Biochemist: The target is the putative selenium delivery protein YdfZ from Rahnella.

Target sequence: MVNTFTYDRYRNRIGQGTRVMDAETGVTGKIAAFRVQNGSPEELRRENCVELVGQKGLFKPVSLMRLEATTA

Starting nanobody sequence: EVQLVESGGGVVQPGGSLRLSCAASGFTISDNVMYWYRQAAGIERELIAAISLKGHRRYVDSVKGRFTISRDNSENTMYLQMNSLRAEDTGLYYCATYAPRGGPIFHKYWGQGTLVTVSS

Here is the predicted structure of the unmutated complex.
Amino acid sequence: MVNTFTYDRYRNRIGQGTRVMDAETGVTGKIAAFRVQNGSPEELRRENCVELVGQKGLFKPVSLMRLEATTA
Amino acid sequence: EVQLVESGGGVVQPGGSLRLSCAASGFTISDNVMYWYRQAAGIERELIAAISLKGHRRYVDSVKGRFTISRDNSENTMYLQMNSLRAEDTGLYYCATYAPRGGPIFHKYWGQGTLVTVSS
């Protein structure tokens, strides 16, 4: 997939490089990749498919909250 | 307006205990992920604990087994119970959260900090 994106808990657009927080665990990080072969943004939203930079495991987009960009 | 006020810091001996409080106003703590950070002199702020919306608790390895994060939703207050304190735990302790600021994107808010000094 090229330019994969989906929507967070509040339906903000999220994609590679977006800074997010996982509401289930409190883990924060930038999205590194989506670990799926196919799927519409709506299908991906419920999949355990989000990899965060420097974090183990996968996250569901519906549990993520988009954060403001880091200023420093 | 979102506000966080820490309290409970002080001077303790190694091996001692303290309980920190973070009183929140302008939002409901059970609707937000809440964090504790600390900052030693000359070092960047370090995340040490988090409690999620559903109450799942996470800790960095250096405090696991010694510190416990908790909250009292009826008091809108978060706590950090610190046991078996060490000199390396000395620093300024902050609570933090992410909350919306009129839109759907979450912004970080900090308290002023409370000082913990562990000295022999």

Structural biologist: Every structure and binding effect we discuss is predicted by computation, not measured.

Biochemist: Numbering sequentially along each chain, what does His107Asn in the nanobody's CDR3 loop do?

Structural biologist: It reduces predicted binding. His107 lies against the target's Glu68 and hydrogen-bonds to it, whereas the asparagine variant cannot be placed reliably on the target. The smaller amide may be a poor substitute for the ring's surface. The starting design remains our baseline.

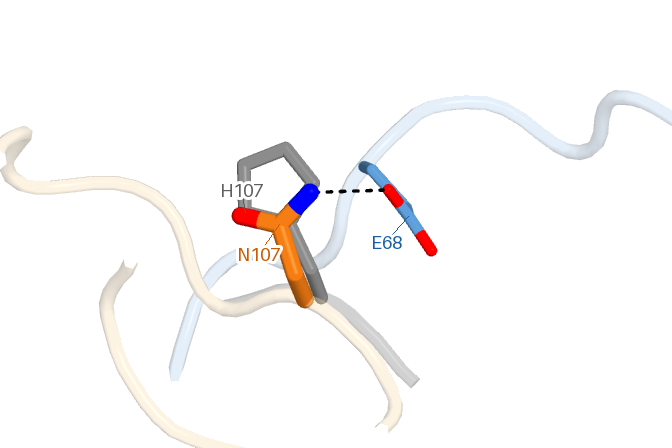
His107Asn beside the target's Glu68, with the old side chain in gray, the new one in orange and the target in blue. Each close-up shows one of several predicted models, with close polar atoms joined by dashes; the discussion ignores those that don't recur across predictions.

Biochemist: What about His107Tyr together with Lys54Ser in CDR2?

Structural biologist: Predicted binding improves, and both mutations enter the baseline. Lys54's packing and salt bridge with the target's Glu24 give way to a serine hydrogen bond. Tyr107 rests against the target's Glu68 without histidine's hydrogen bond. The broader ring may help, but this variant cannot separate the two effects.

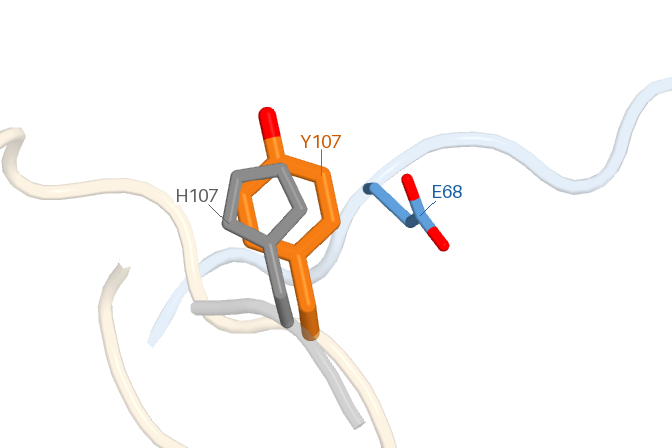
His107Tyr next to the target's Glu68.

Biochemist: And if that tyrosine becomes serine, Tyr107Ser?

Structural biologist: Predicted binding is reduced, so Tyr107 stays. Serine still touches the target's Glu68 and even adds a hydrogen bond to it. I infer that a broad ring is worth more here than that bond.

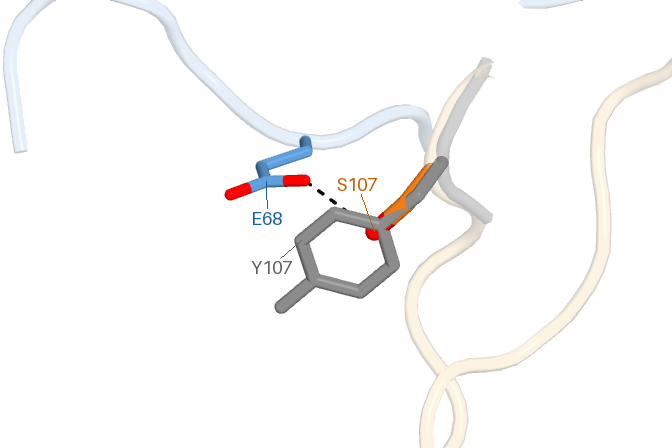
Tyr107Ser with Glu68 of the target.

Biochemist: Elsewhere in CDR3, how does Tyr98Met fare?

Structural biologist: It reduces predicted binding and is set aside. Tyr98 hydrogen-bonds to the target's Arg19 and sits against its Met21, Thr28 and Leu67. Methionine keeps the hydrophobic contacts with Met21 and Leu67 but loses Arg19 and Thr28, so it seems to do only part of tyrosine's job.

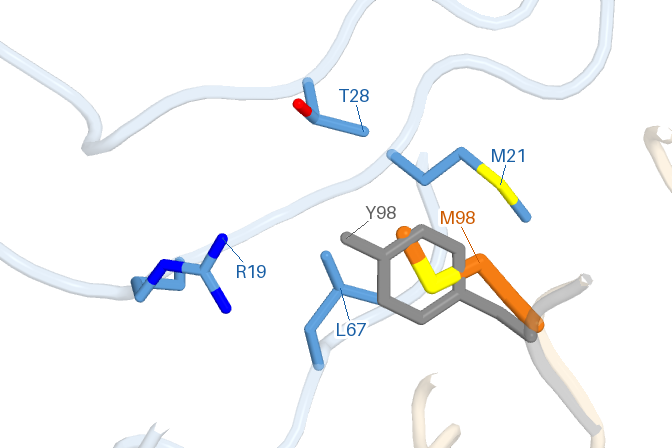
Tyr98Met among target residues Arg19, Met21, Thr28 and Leu67.

Biochemist: What happens with Arg58Tyr in CDR2?

Structural biologist: Predicted binding is greatly reduced. Arg58 lies along the target's Thr25 and Val27, and with tyrosine no dependable binding arrangement emerges. A rigid ring may be unable to follow that surface as a flexible chain does. The baseline keeps arginine.

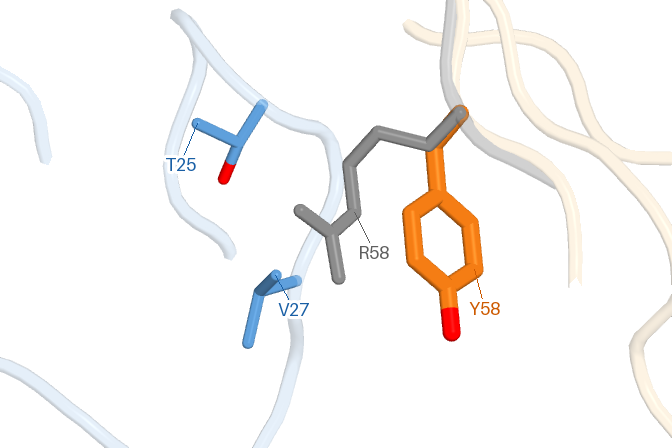
Arg58Tyr, overlaid on the baseline pose, with the target's Thr25 and Val27.

Biochemist: Suppose Arg58Val is combined with Tyr98Phe?

Structural biologist: The pair sharply reduces predicted binding, and neither is kept. The nanobody's placement becomes uncertain. Valine has less reach than arginine toward the target's Thr25 and Val27, and phenylalanine lacks the hydroxyl that bonds to its Arg19. Either change, or both, could be responsible.

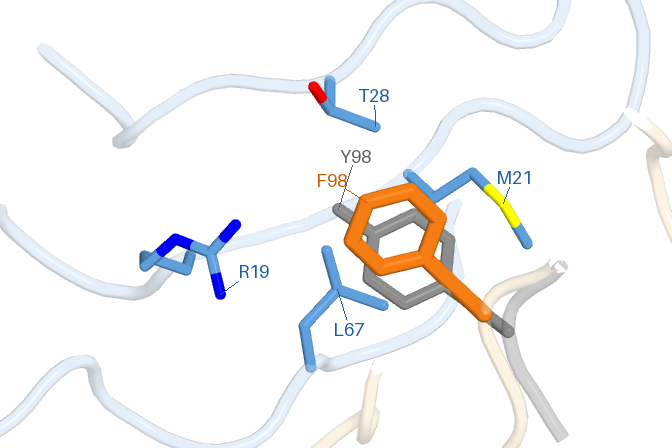
Tyr98Phe, superimposed on the baseline pose, with the target's Arg19, Met21, Thr28 and Leu67.

Biochemist: What does Arg58Gly do alone?

Structural biologist: There is a large reduction in predicted binding, so the baseline stands. Glycine removes the side chain that meets the target's Thr25 and Val27, and the model settles on no convincing complex. Lost contact surface may be the cause, although glycine could also loosen the nanobody's backbone.

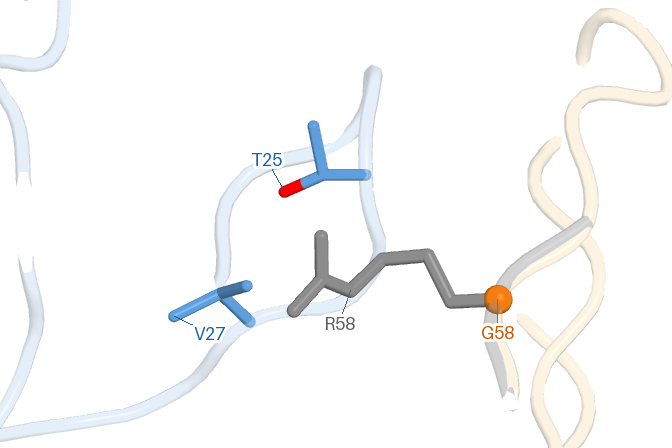
Arg58Gly, placed on the baseline pose, near the target's Thr25 and Val27.

Biochemist: Back in CDR3, how about Tyr98Asn?

Structural biologist: Predicted binding is strongly reduced, and Tyr98 is retained. There is no trustworthy structure to read new contacts from. Asparagine is short and polar, so it probably cannot cover the target's Met21 and Leu67 while also reaching Arg19, as tyrosine does.

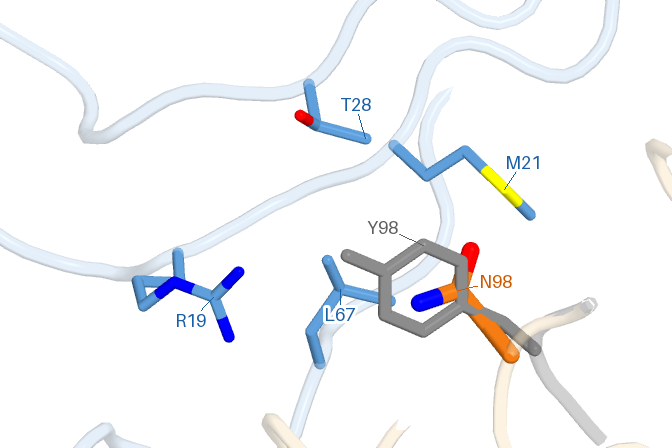
Tyr98Asn, overlaid on the baseline pose, with the target's Arg19, Met21, Thr28 and Leu67.

Biochemist: And the longer amide, Tyr98Gln?

Structural biologist: This too greatly reduces predicted binding and is dropped. Again the binding geometry is unresolved. Glutamine is close to methionine in size, yet methionine costs less and preserves contact with the target's Met21 and Leu67. That suggests this position needs hydrophobic surface, which hydrogen-bonding ability cannot replace.

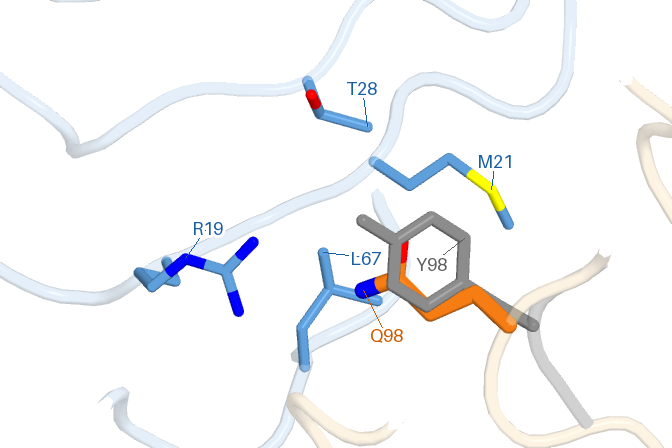
Tyr98Gln, set onto the baseline pose, amid the target's Arg19, Met21, Thr28 and Leu67.

Biochemist: Turning to CDR1, what is the effect of Val33Glu?

Structural biologist: A steep reduction in predicted binding, so valine stays. Val33 nestles against the target's Met21, Ala23 and Gly26, while the glutamate variant has no well-defined fit. Burying a charge on this largely nonpolar patch would probably strip away its water with little compensation.

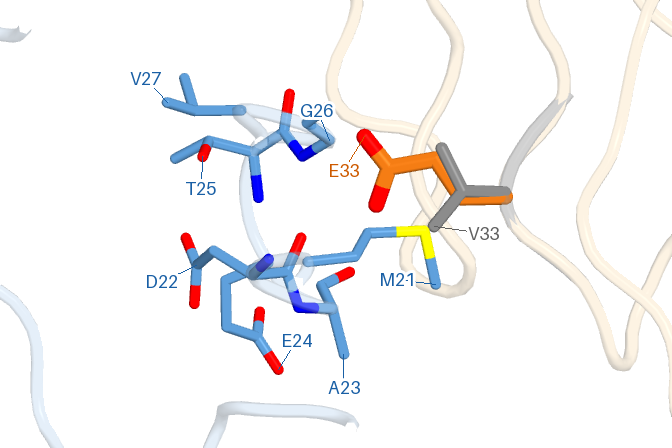
Val33Glu, overlaid on the baseline pose, beside target residues Met21 through Val27.

Biochemist: What comes of Phe106Pro in CDR3?

Structural biologist: Predicted binding is greatly reduced, and the baseline keeps Phe106. Its ring contacts the target's Tyr10 and Met65, while its backbone hydrogen-bonds to the backbone of the target's Arg66 and Glu68. The proline variant yields no reliable complex. Proline lacks both the aromatic ring and a backbone NH, so it may disrupt packing and backbone pairing at once.

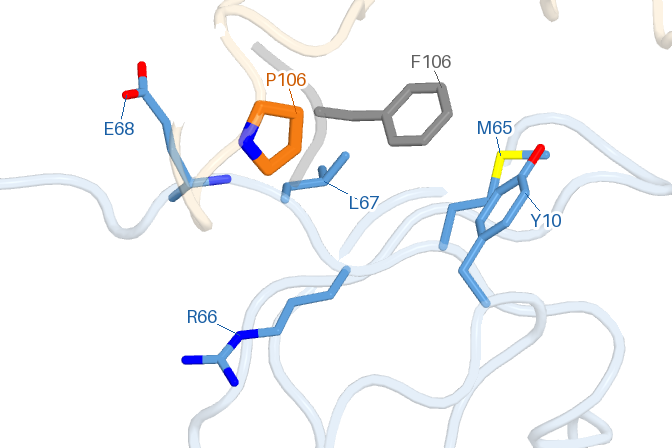
Phe106Pro, superimposed on the baseline pose, with the target's Tyr10 and Met65 through Glu68.

Biochemist: How does Val33Tyr in CDR1 compare with the baseline?

Structural biologist: Its predicted binding is much reduced, so it is not carried forward. Valine's fit against the target's Met21, Ala23 and Gly26 gives way to an uncertain placement. Tyrosine is uncharged but much larger, which suggests that space here is limited too.

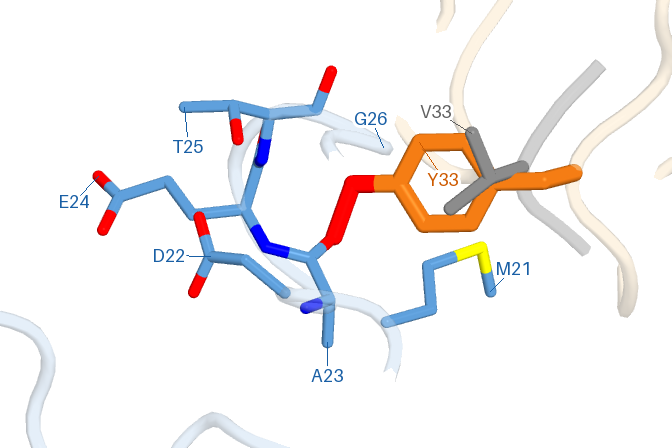
Val33Tyr alongside target residues Met21 through Gly26.

Biochemist: And nearby, Tyr35Gln?

Structural biologist: That reduces predicted binding, and Tyr35 remains. The tyrosine lies over the target's Met21 and Gly26 and hydrogen-bonds to the Gly26 backbone. With glutamine, the nanobody sits differently and the new side chain meets the target's Met65 instead. The ring and its hydroxyl may therefore help set the binding orientation.

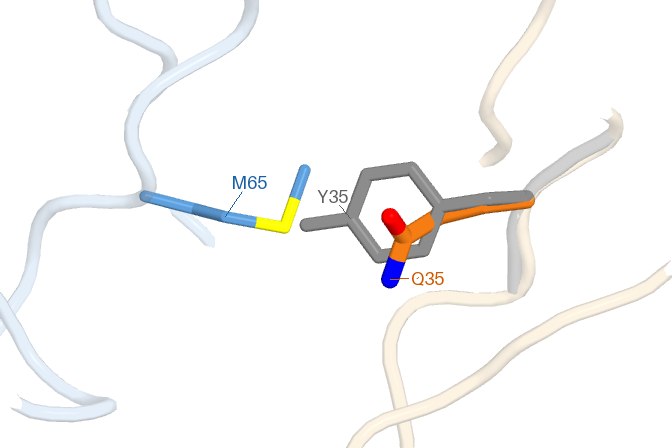
Tyr35Gln near the target's Met65, with the baseline nanobody laid onto the new pose.

Biochemist: What does Pro100Arg do in CDR3?

Structural biologist: It improves predicted binding and joins the baseline. Pro100 has no consistent contact with the target, whereas Arg100 reaches the target's Tyr10. Arginine's flat, positively charged end suits an aromatic ring, so that contact plausibly explains the gain. Removing proline's constraint on the loop might also contribute.

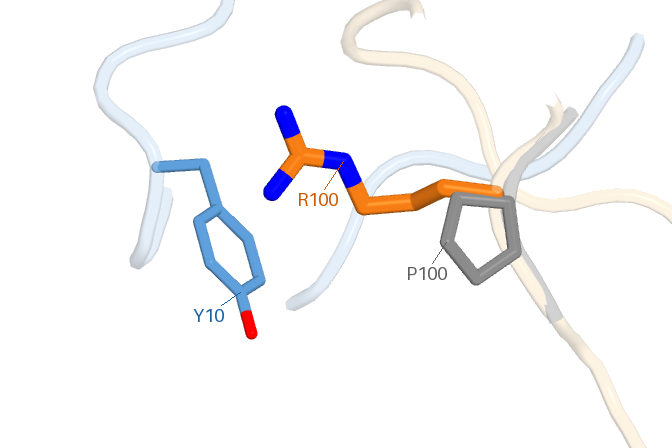
Pro100Arg with the target's Tyr10.

Biochemist: What about Val33His in CDR1 with Arg58Asp in CDR2?

Structural biologist: Together they greatly reduce predicted binding, and both are discarded. Like valine, His33 touches the target's Met21 and Gly26, and it also meets Thr25 and bonds to the Ala23 backbone. Arg58 only grazes the target's Thr25 and Val27 in this baseline, and Asp58 makes no lasting contact. Elsewhere, the nanobody's Tyr35 and Ser52 lose their packing against the target's Met21 and Glu24, respectively. New contacts may come at their neighbors' expense, though I cannot assign the loss to one mutation.

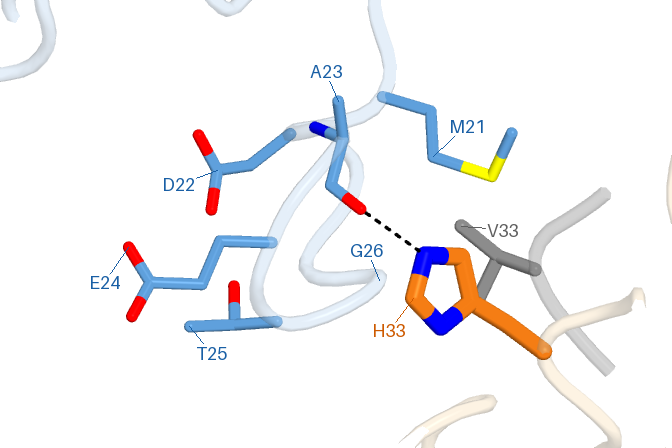
Val33His beside target residues Met21 through Gly26.

Biochemist: How does Pro104Arg in CDR3 turn out?

Structural biologist: Predicted binding is improved, making this variant the baseline. Pro104 leans on the target's Asn12 and bonds to it through the nanobody backbone. Arg104 keeps that bond, packs against the target's Tyr10 instead, and adds a hydrogen bond to its Arg11 backbone. These additions seem to outweigh a lost contact between the nanobody's Phe106 and the target's Leu67.

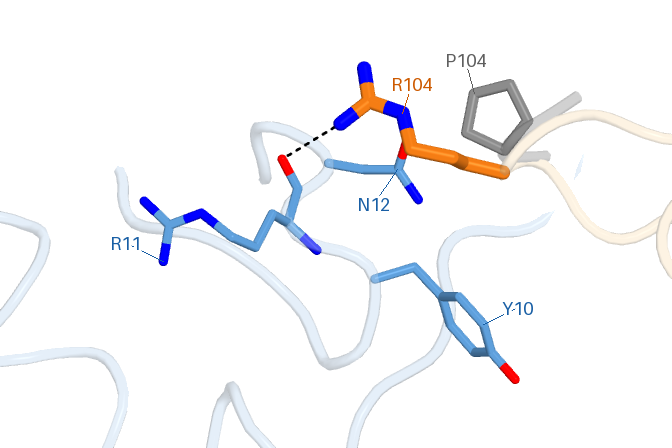
Pro104Arg with the target's Tyr10, Arg11 and Asn12.

Biochemist: What follows from Ser52Arg in CDR2 plus Ile105Arg in CDR3?

Structural biologist: Predicted binding is sharply reduced, so neither is adopted. Ser52 fits against the target's Glu24 and Thr25, bonding to the Glu24 backbone, and Ile105 lies along its Arg66, Leu67 and Glu68. The double variant cannot be positioned with confidence. Arg52 might crowd a tight spot, or Arg105 might be repelled by the target's Arg66, but their effects are not separable.

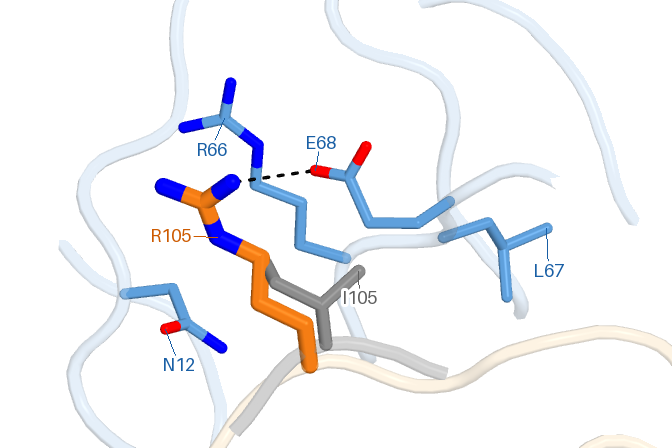
Ile105Arg with the target's Asn12, Arg66, Leu67 and Glu68.

Biochemist: And Ser54Lys, which restores the starting residue in CDR2?

Structural biologist: Predicted binding is essentially unchanged, so Ser54 stays. Serine only brushes the target's Glu24 in this baseline, and lysine rests against it without evident benefit. This hints that His107Tyr supplies the earlier paired gain, although the background now differs.

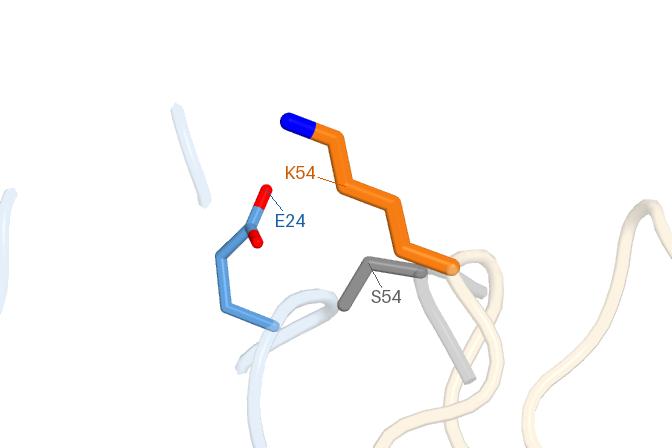
Ser54Lys next to the target's Glu24.

Biochemist: Which design ranks best overall?

Structural biologist: The one carrying Lys54Ser, Pro100Arg, Pro104Arg and His107Tyr. Its predicted binding is greatly improved over the start, and its interface is modelled with confidence.

Its sequence is: EVQLVESGGGVVQPGGSLRLSCAASGFTISDNVMYWYRQAAGIERELIAAISLSGHRRYVDSVKGRFTISRDNSENTMYLQMNSLRAEDTGLYYCATYARRGGRIFYKYWGQGTLVTVSS

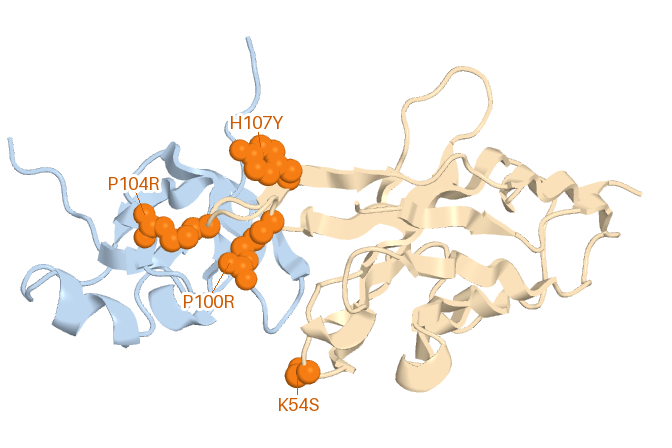
The whole final complex, with the target in pale blue, the nanobody in pale orange and side chains that differ from the start as orange spheres.

Biochemist: So what does this target want from a binder?

Structural biologist: The predictions favor covering the target's Met21 with a compact, nonpolar Val33 and with Tyr35 and Tyr98, whose hydroxyls can reach the target's Gly26 backbone and Arg19. In CDR2 they favor the long Arg58 beside the target's Thr25 and Val27, while position 54 accepts serine or lysine.

In CDR3, they favor Phe106 with its backbone free to pair with the target, arginines at 100 and 104 against the target's Tyr10, and an aromatic ring at 107 against its Glu68. The nanobody's Ser52, Leu53 and Ile105 also line the interface, though no variant isolates their roles.

The predictions argue against charge or bulk at nanobody position 33, shortening or an aromatic swap at 58, smaller polar residues at 35, 98 or 107, proline at 106, and arginines at 52 and 105 together.